# Editing a minibinder for a bacterial MXAN-0049 immunity protein

The target is an Immunity MXAN-0049 protein domain-containing protein.

Target sequence: MSKYNDQYYIVFENYDENTLYLKPQKHSAMRDYEYTKLSGGEPMFFENCYRDEDLSRGMARPIKQAHMSNAYPVISDSLKQSLGSIENEYFQIYPGVIVDDKDKYHDDYWVFNIFEEMDVLNLEKCRIDDFEPDEEEHSISEYYLDIDKMSAIPEKERLVFMPKYTDYPHVMVHEKVVKAFKKHNVDTLNFVKVSDWVMGLQFVES

Starting binder: MSKKEYKDALDEIFDDLARALKRSGNYDPNTDEYTDKMLDLHRIGRKMVRHGAPDEEIDEILEEMEEIVRRY

Predicted structure:
């Protein structure tokens, strides 16, 4: 077992009926984030993924300290300040705005934009379903964070990443990042140790 | 279809499945062949995107995934 598998966590949405789920608004969705470091003036804009359904049912979901938009955390300015300097060559924290169901703008938010994947896996020690040696990306059911690759990266430069070579990368965060989220009472996200993760677990843990 | 477009569609489908399973309360994904089929369809769809398959073929994969979600 890699010692790093106990130090890192996979982040995903707490699938609760009261959790606010975000999606980028159309113009933000058309930007090339996830593949390009964003620059220039406009923030990313997010809205309730189920706005029409919630309005028709008379439901309101509270805006909290953190929410997921697809694979990415969207966090409050308070949480961002608590995290300090966690950006690296592959990851930026970029300005975000949550537009609520009453069209009010919450402009004190930030989005994690991971625009490059990090080579941190030991594929030979991962559990890979239907391994295909000619493919660059693999269906990895259980991860193994490579000890030599991880130890070669200073800790401050691997606090947040997505692993390279998987056909469905997850955001992985260092335990120090998880502690900051929990200190801010974040209950809208789940954190599962990499050592406890198996692909499909997100459908059980909510 | 770009990798981003595919991933955005996939994320929405997986979120919908997780919510549907939560609402149903009657599901054991450790034994559920539908969850395994969902992951198999994703593997096929991601590979199709990487190799430049026609959008119509990728959309058929995504529609099969959505049909799995609708069963709950």
């Amino acid at each position: 077992m890699s010692k790093y598998n106990d130090q890192y966590y996979i982040v995903f949405e707490n699938y609760d009926e009261n959790t606010l789920y975000l999606k980028p608004q159309k113009h933000s969705a058309m930007r090339d984030y996830e593949y390009t470091k964003l620059s220039g003036g406009e923030p990313m804009f997010f809205e309730n993924c189920y706005r029409d359904e919630d309005l028709s049912r008379g439901m309101a979901r509270p805006i909290k300290q953190a929410h997921m938009s697809n694979a990415y955390p969207v966090i409050s300015d308070s949480l961002k300040q608590s995290l300090g300097s966690i950006e690296n060559e592959y990851f930026q924290i970029y300005p975000g705005v949550i537009v609520d169901d009453k069209d009010k703008y919450h402009d004190d938010y930030w989005v994690f934009n991971i625009f490059e994947e990090m080579d941190v896996l030991n594929l030979e020690k991962c559990r890979i379903d239907d391994f295909e040696p000619d493919e660059e990306e693999h269906s990895i059911s259980e991860y193994y964070l490579d000890i030599d690759k991880m130890s070669a990266i200073p800790e401050k430069e691997r606090l947040v990443f997505m692993p390279k070579y998987t056909d469905y990368p997850h955001v992985m965060v260092h335990e120090k990042v998880v502690k900051a989220f929990k200190k801010h009472n974040v209950d809208t996200l789940n954190f599962v140790k990499v050592s406890d993760w198996v692909m499909g677990l997100q459908f059980v843990e909510s | 279809m770009s990798k981003k477009e595919y991933k955005d569609a996939l994320d929405e489908i997986f979120d919908d499945l997780a919510r549907a399973l939560k609402r149903s309360g009657n599901y054991d994904p450790n034994t559920d062949e539908y969850t395994d089929k969902m992951l198999d369809l994703h593997r096929i769809g991601r590979k199709m995107v990487r190799h430049g398959a026609p959008d119509e073929e990728i959309d058929e994969i995504l529609e099969e995934m959505e049909e799995i979600v609708r069963r709950y």

All structures and binding outcomes here are computed predictions, not measurements.

## A18P and L39S

Problem: How does a mutant with A18P and L39S compare with the starting binder?

Solution: It ranks far worse, with no reliable pose. Binder Ala18 originally rests against target Tyr15 and Phe203, and Leu39 against target Met199. Proline may disrupt the first helix, while serine removes hydrophobic surface from the second. Either could be responsible.

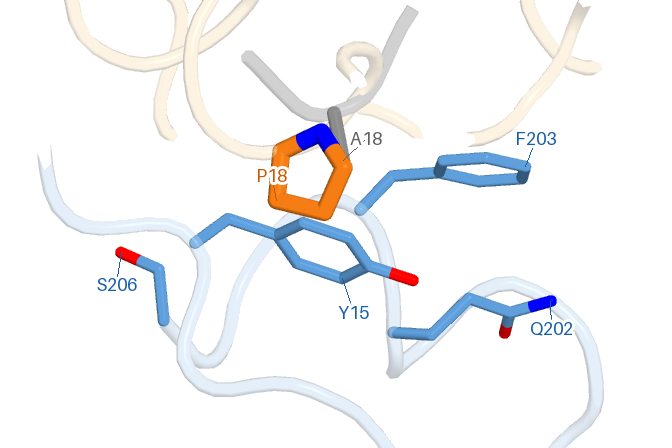
A18P overlaid on the earlier pose near target Tyr15 and Phe203, with the old side chain gray, the new one orange and target residues blue. Dashes in these pictures mark polar contacts in a single prediction; the text goes by what most predictions agree on, which may be fewer bonds.

## K3E and K7T

Problem: What happens with K3E and K7T in the first helix?

Solution: The calculation strongly disfavors the pair and cannot place the mutant confidently. Binder Lys3 lies against target Tyr35, while Lys7 grazes target Glu34, Ala71 and Pro169. Making this end of the helix more negative may suit the acidic surroundings poorly.

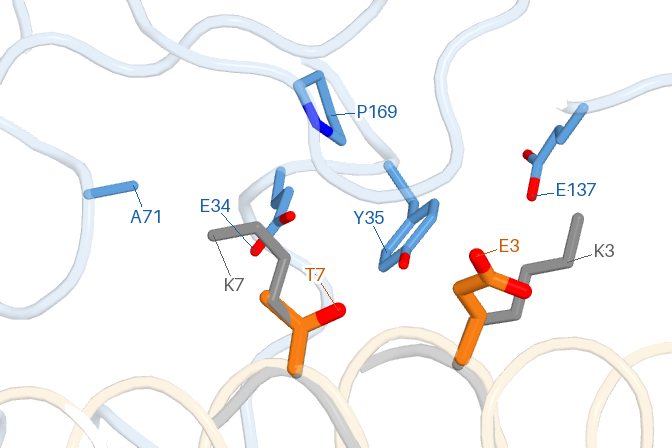
K3E and K7T overlaid on the earlier pose near target Glu34, Tyr35 and Glu137.

## D11R and Y27W

Problem: How do D11R and Y27W fare together?

Solution: They come out ahead in the prediction, and both are carried forward. Binder Asp11 touches target Asn70 and hydrogen-bonds to Tyr168. Arg11 instead forms a salt bridge with target Glu34 and lies along Asn70, Ala71 and Pro169. In the binder's loop, Tyr27 has no lasting contact and Trp27 only brushes target Glu205. The contacts point toward arginine, though this mutant cannot separate the edits.

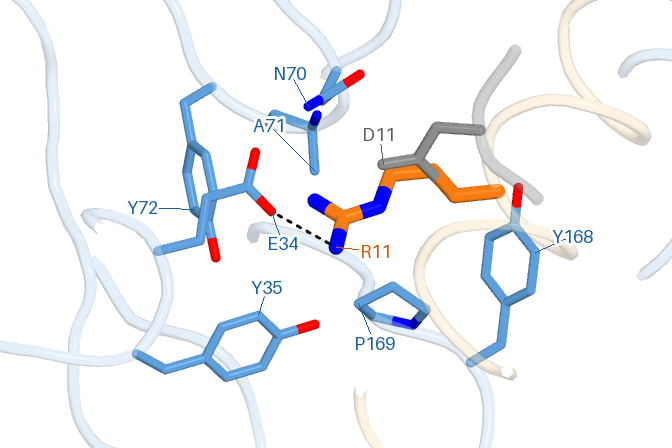
D11R beside target Glu34, Asn70, Ala71, Tyr168 and Pro169.

## F14L

Problem: What does F14L do to the best design so far?

Solution: It is predicted to diminish binding. Binder Leu14 still meets target Tyr168 and Phe203, as Phe14 does, but a smaller side chain without a ring probably fits these aromatic partners less well. Phe14 stays.

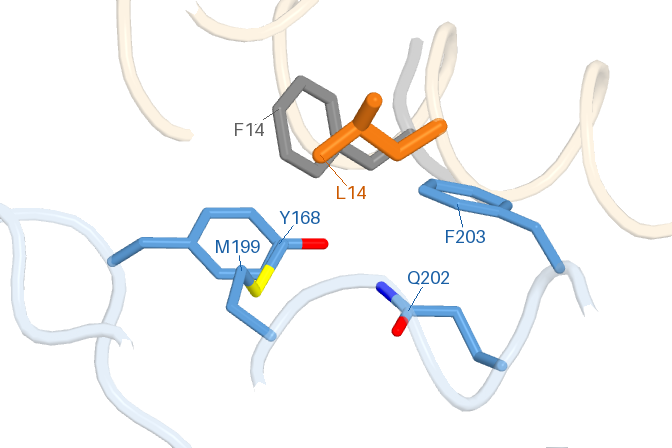
F14L among target Tyr168, Met199 and Phe203.

## K3N

Problem: What is the effect of K3N?

Solution: The ranking hardly moves, and Lys3 is retained. In the best design so far, this binder lysine forms a salt bridge with target Glu137, which asparagine only skims. That bridge appears dispensable.

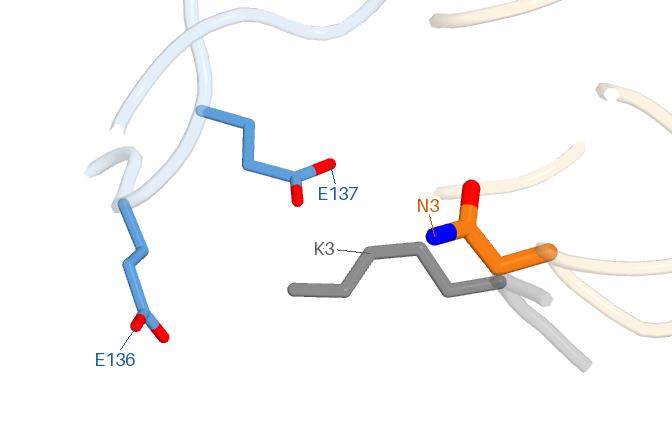
K3N near target Glu136 and Glu137.

## D8E and R50M

Problem: How does the calculation treat D8E with R50M?

Solution: This mutant falls far behind and has no dependable pose. Binder Asp8 sits near the like charge of target Glu34, and glutamate keeps that charge. Methionine cannot reproduce the salt bridges from binder Arg50 to target Asp134 and Glu135. Either edit may contribute.

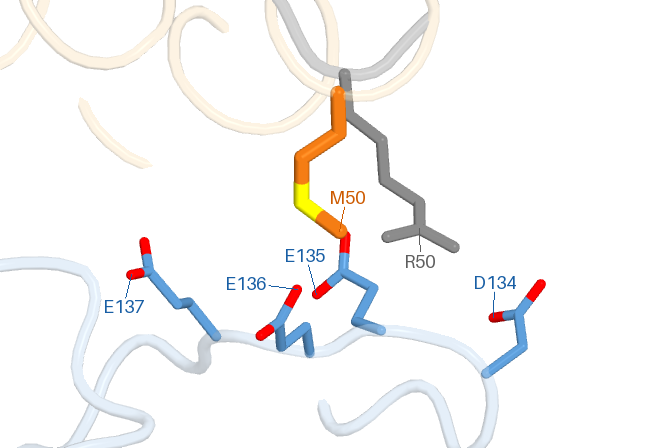
R50M overlaid on the earlier pose near target Asp134, Glu135 and Glu137.

## L39E and R43K

Problem: Where do L39E and R43K leave the design?

Solution: They rank worse. Binder position 39 trades hydrophobic contact with target Met199 for a negative charge near Asp129. Binder Arg43 touches target Ser139 and forms a salt bridge with Asp129, whereas Lys43 merely touches Asp130. Both changes plausibly cost something.

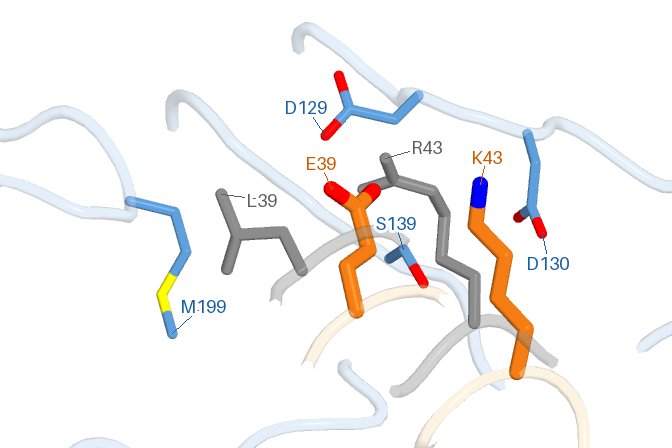
L39E and R43K near target Asp129, Asp130, Ser139 and Met199.

## L17V and W27K

Problem: What follows from combining L17V and W27K?

Solution: The pair is disfavored by the calculation. Binder Val17 keeps leucine's contact with target Phe203, while Lys27 loses tryptophan's faint touch on Glu205. Valine is shorter and less suited to helices, which may matter, but the contacts do not settle the cause.

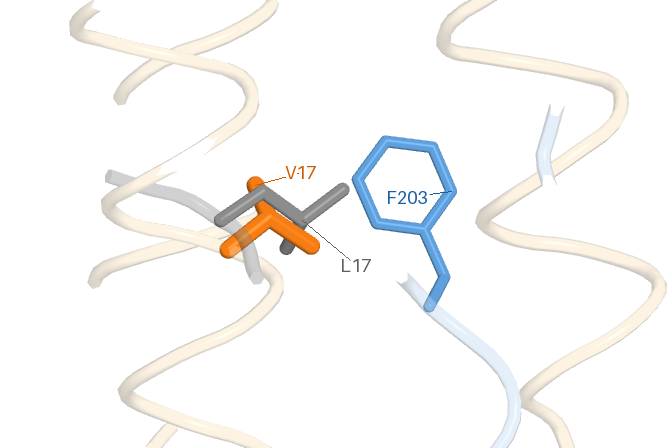
L17V beside target Phe203.

## F14N and R46L

Problem: How does a mutant carrying F14N and R46L rank?

Solution: It ranks much worse, and its placement is uncertain. Asparagine replaces the binder ring that meets target Tyr168 and Phe203. Leucine cannot make binder Arg46's salt bridges to target Glu135 and Asp167, or its hydrogen bond to Ser139. The setback from F14L makes position 14 a suspect, without clearing position 46.

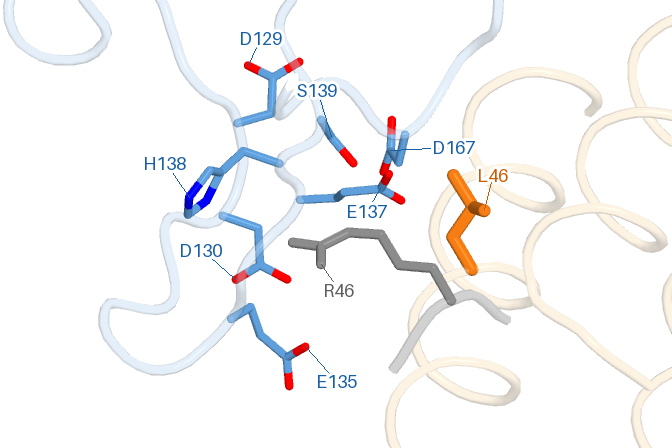
R46L near target Glu135, Ser139 and Asp167.

## R11T

Problem: What does R11T change?

Solution: The mutant comes out behind in the prediction. Binder Thr11 reaches only target Asn70, giving up arginine's contacts with Glu34, Ala71 and Pro169. This single edit supports keeping Arg11, whose length and charge may both help.

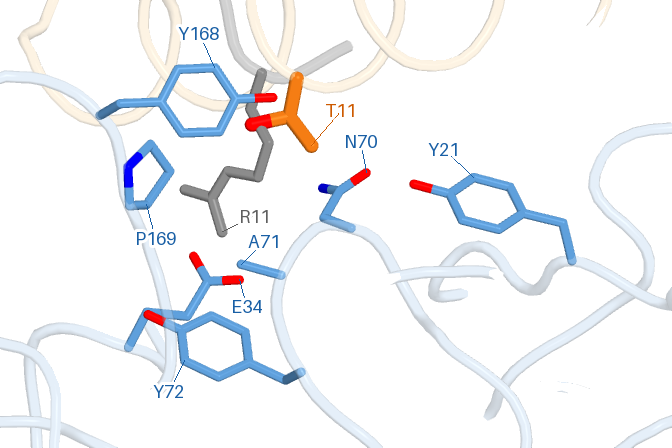
R11T near target Glu34, Asn70, Ala71 and Pro169.

## K7E and F14M

Problem: What is the outcome of K7E with F14M?

Solution: Together they are predicted to diminish binding. Binder Lys7 forms salt bridges with target Glu117 and Glu137, whereas Glu7 hydrogen-bonds to Tyr35 and faces Glu137 with a like charge. Binder Met14 still touches target Tyr168 and Phe203 but, like leucine, lacks a ring. Neither edit can be blamed alone.

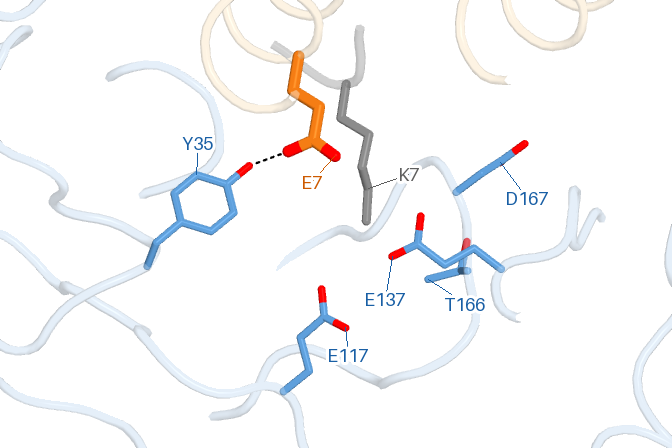
K7E near target Tyr35, Glu117 and Glu137.

## R46E

Problem: How does the design respond to R46E?

Solution: It ranks far worse. Binder Glu46 still touches target Asp167, but loses arginine's salt bridges and its hydrogen bond to Ser139. Placing one carboxylate beside another probably causes repulsion.

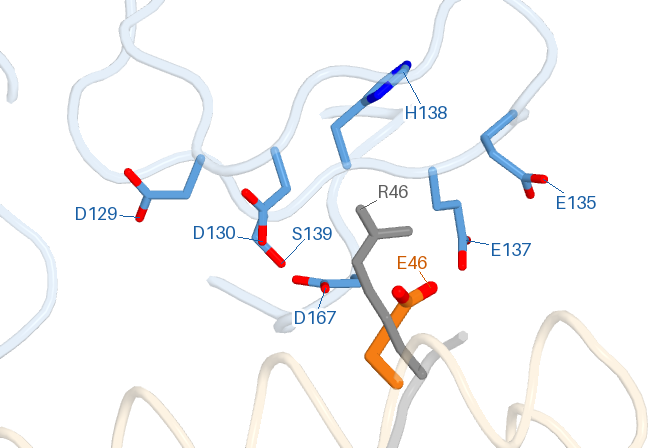
R46E among target Glu135, Glu137, Ser139 and Asp167.

## K4R and W27H

Problem: What comes of K4R and W27H?

Solution: The prediction is about level, and neither is adopted. Binder Arg4 reproduces lysine's salt bridge with target Asp32 and its contact with Tyr35. Binder His27 has no lasting target contact, suggesting that tryptophan's brush with Glu205 matters little.

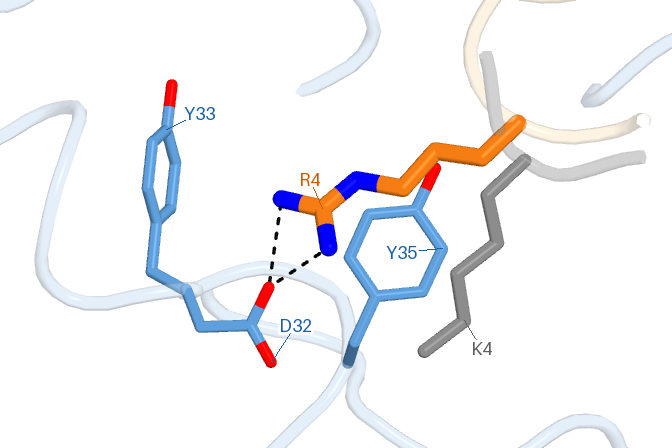
K4R beside target Asp32, Tyr33 and Tyr35.

## L21I and Y34N

Problem: How do L21I and Y34N affect the prediction?

Solution: They are predicted to boost binding, and both enter the best design so far. Binder Leu21 rests against target Phe203, which Ile21 only grazes. Binder position 34, in the second helix, makes no consistent target contact as either residue. The contacts do not explain the gain.

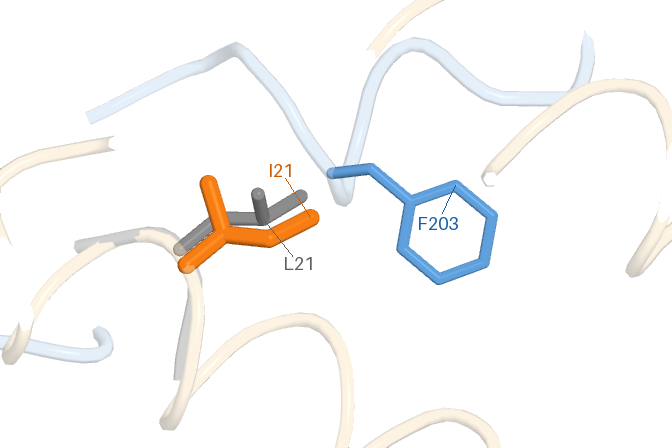
L21I beside target Phe203.

## R46S

Problem: What happens with R46S?

Solution: The calculation favors it, and it is kept. Binder Arg46 forms salt bridges with target Glu135 and Asp167 and hydrogen-bonds to the backbone of Glu137. Ser46 simply touches and hydrogen-bonds to Asp167. Elsewhere, binder His42 gains contact with target Tyr168, and Arg11 hydrogen-bonds to the Pro169 backbone while losing its Glu34 bridge. A small, neutral hydrogen-bond donor may let the helices settle closer without the repulsion that glutamate brings.

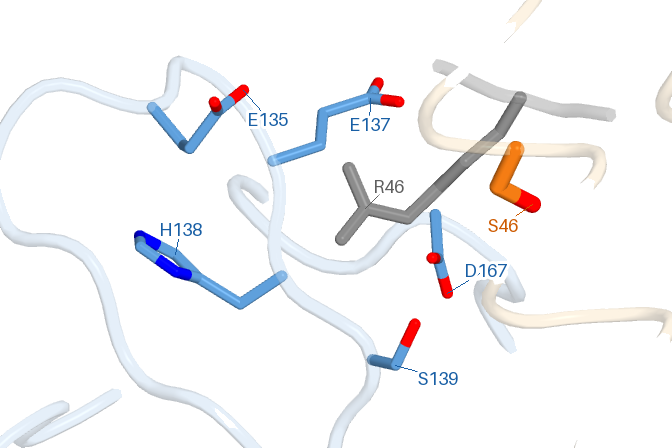
R46S near target Glu135, Glu137 and Asp167.

## R43Y and S46Q

Problem: How does R43Y fare alongside S46Q?

Solution: The mutant drops far behind, with no trustworthy pose. Tyrosine cannot replace binder Arg43's salt bridge to target Asp130, and glutamine may fit against target Asp167 less well than serine. Their separate effects are unknown.

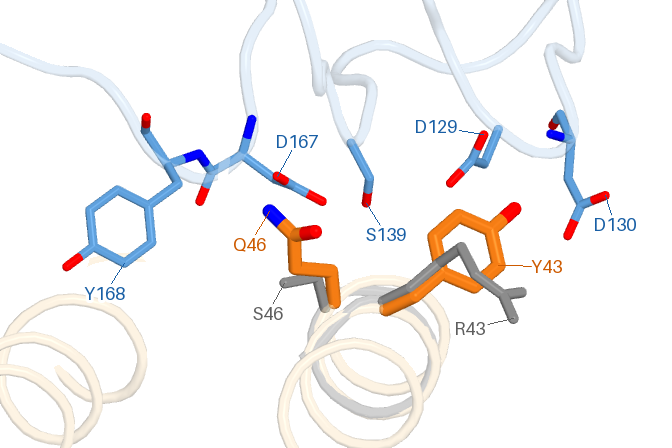
R43Y and S46Q overlaid on the earlier pose near target Asp129, Asp130, Ser139 and Asp167.

## K7E and R19F

Problem: What results from K7E with R19F?

Solution: The pair ranks about the same and is not kept. Binder Glu7 again exchanges a salt bridge with target Glu137 for a hydrogen bond to Tyr35. Binder Phe19 touches target Glu17, leaving arginine's partners Tyr15 and Tyr21. New salt bridges, from binder Lys3 to Glu137 and Arg23 to Glu17, may compensate. Glu7 is thus tolerable in this setting, hinting that F14M contributes to the earlier setback.

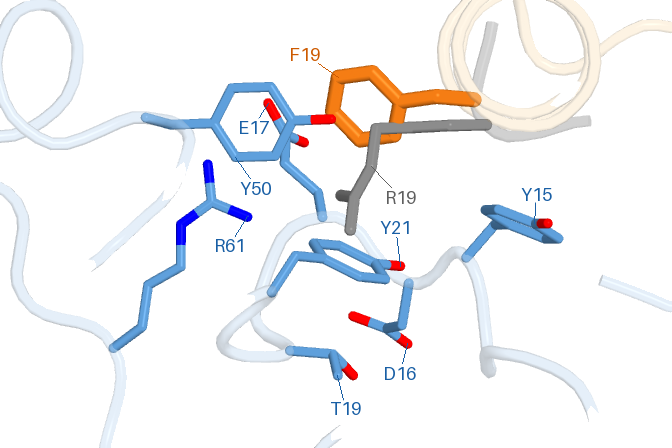
R19F near target Tyr15, Glu17 and Tyr21.

## The final design

The best design overall carries D11R, L21I, Y27W, Y34N and R46S. It ranks far better than the starting binder, and its interface is predicted with confidence.

Final binder: MSKKEYKDALREIFDDLARAIKRSGNWDPNTDENTDKMLDLHRIGSKMVRHGAPDEEIDEILEEMEEIVRRY

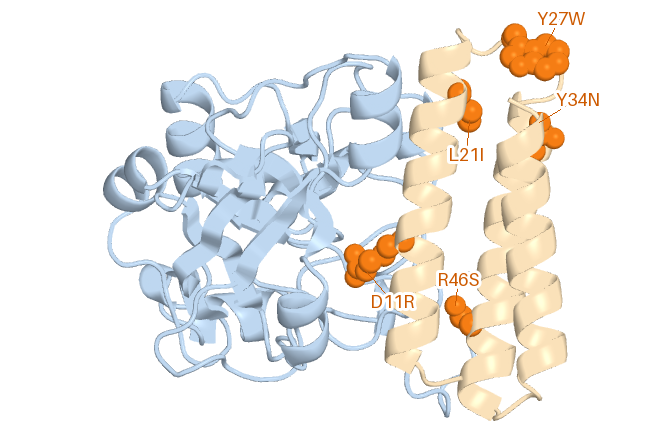
The final complex, with the target pale blue, the binder pale orange and side chains that differ from the start as orange spheres.

## What the predictions favor

The predictions favor a hydrophobic center flanked by positive charges. Binder Leu10, Phe14, Leu17, Ala18 and Leu39 cover target Tyr15, Tyr168, Met199 and Phe203. Phenylalanine outranks leucine at position 14, while evidence for positions 17, 18 and 39 comes only from paired edits.

At binder position 11, arginine is preferred to threonine, probably for its reach to target Ala71 and Pro169, since its Glu34 bridge is absent from the final model. At position 46, serine beside target Asp167 outranks even a salt-bridging arginine. Binder Arg43, Lys47 and Arg50 pair with target Asp130, Glu132 and Glu135, and paired edits that replace either arginine fall behind. Positions 3, 4, 7 and 27 appear more forgiving.

The clearest things to avoid are a negative charge at binder position 46 and loss of the ring at 14. Proline within the first helix, polar residues at 39 and replacing both Lys3 and Lys7 with acidic or neutral residues also look risky.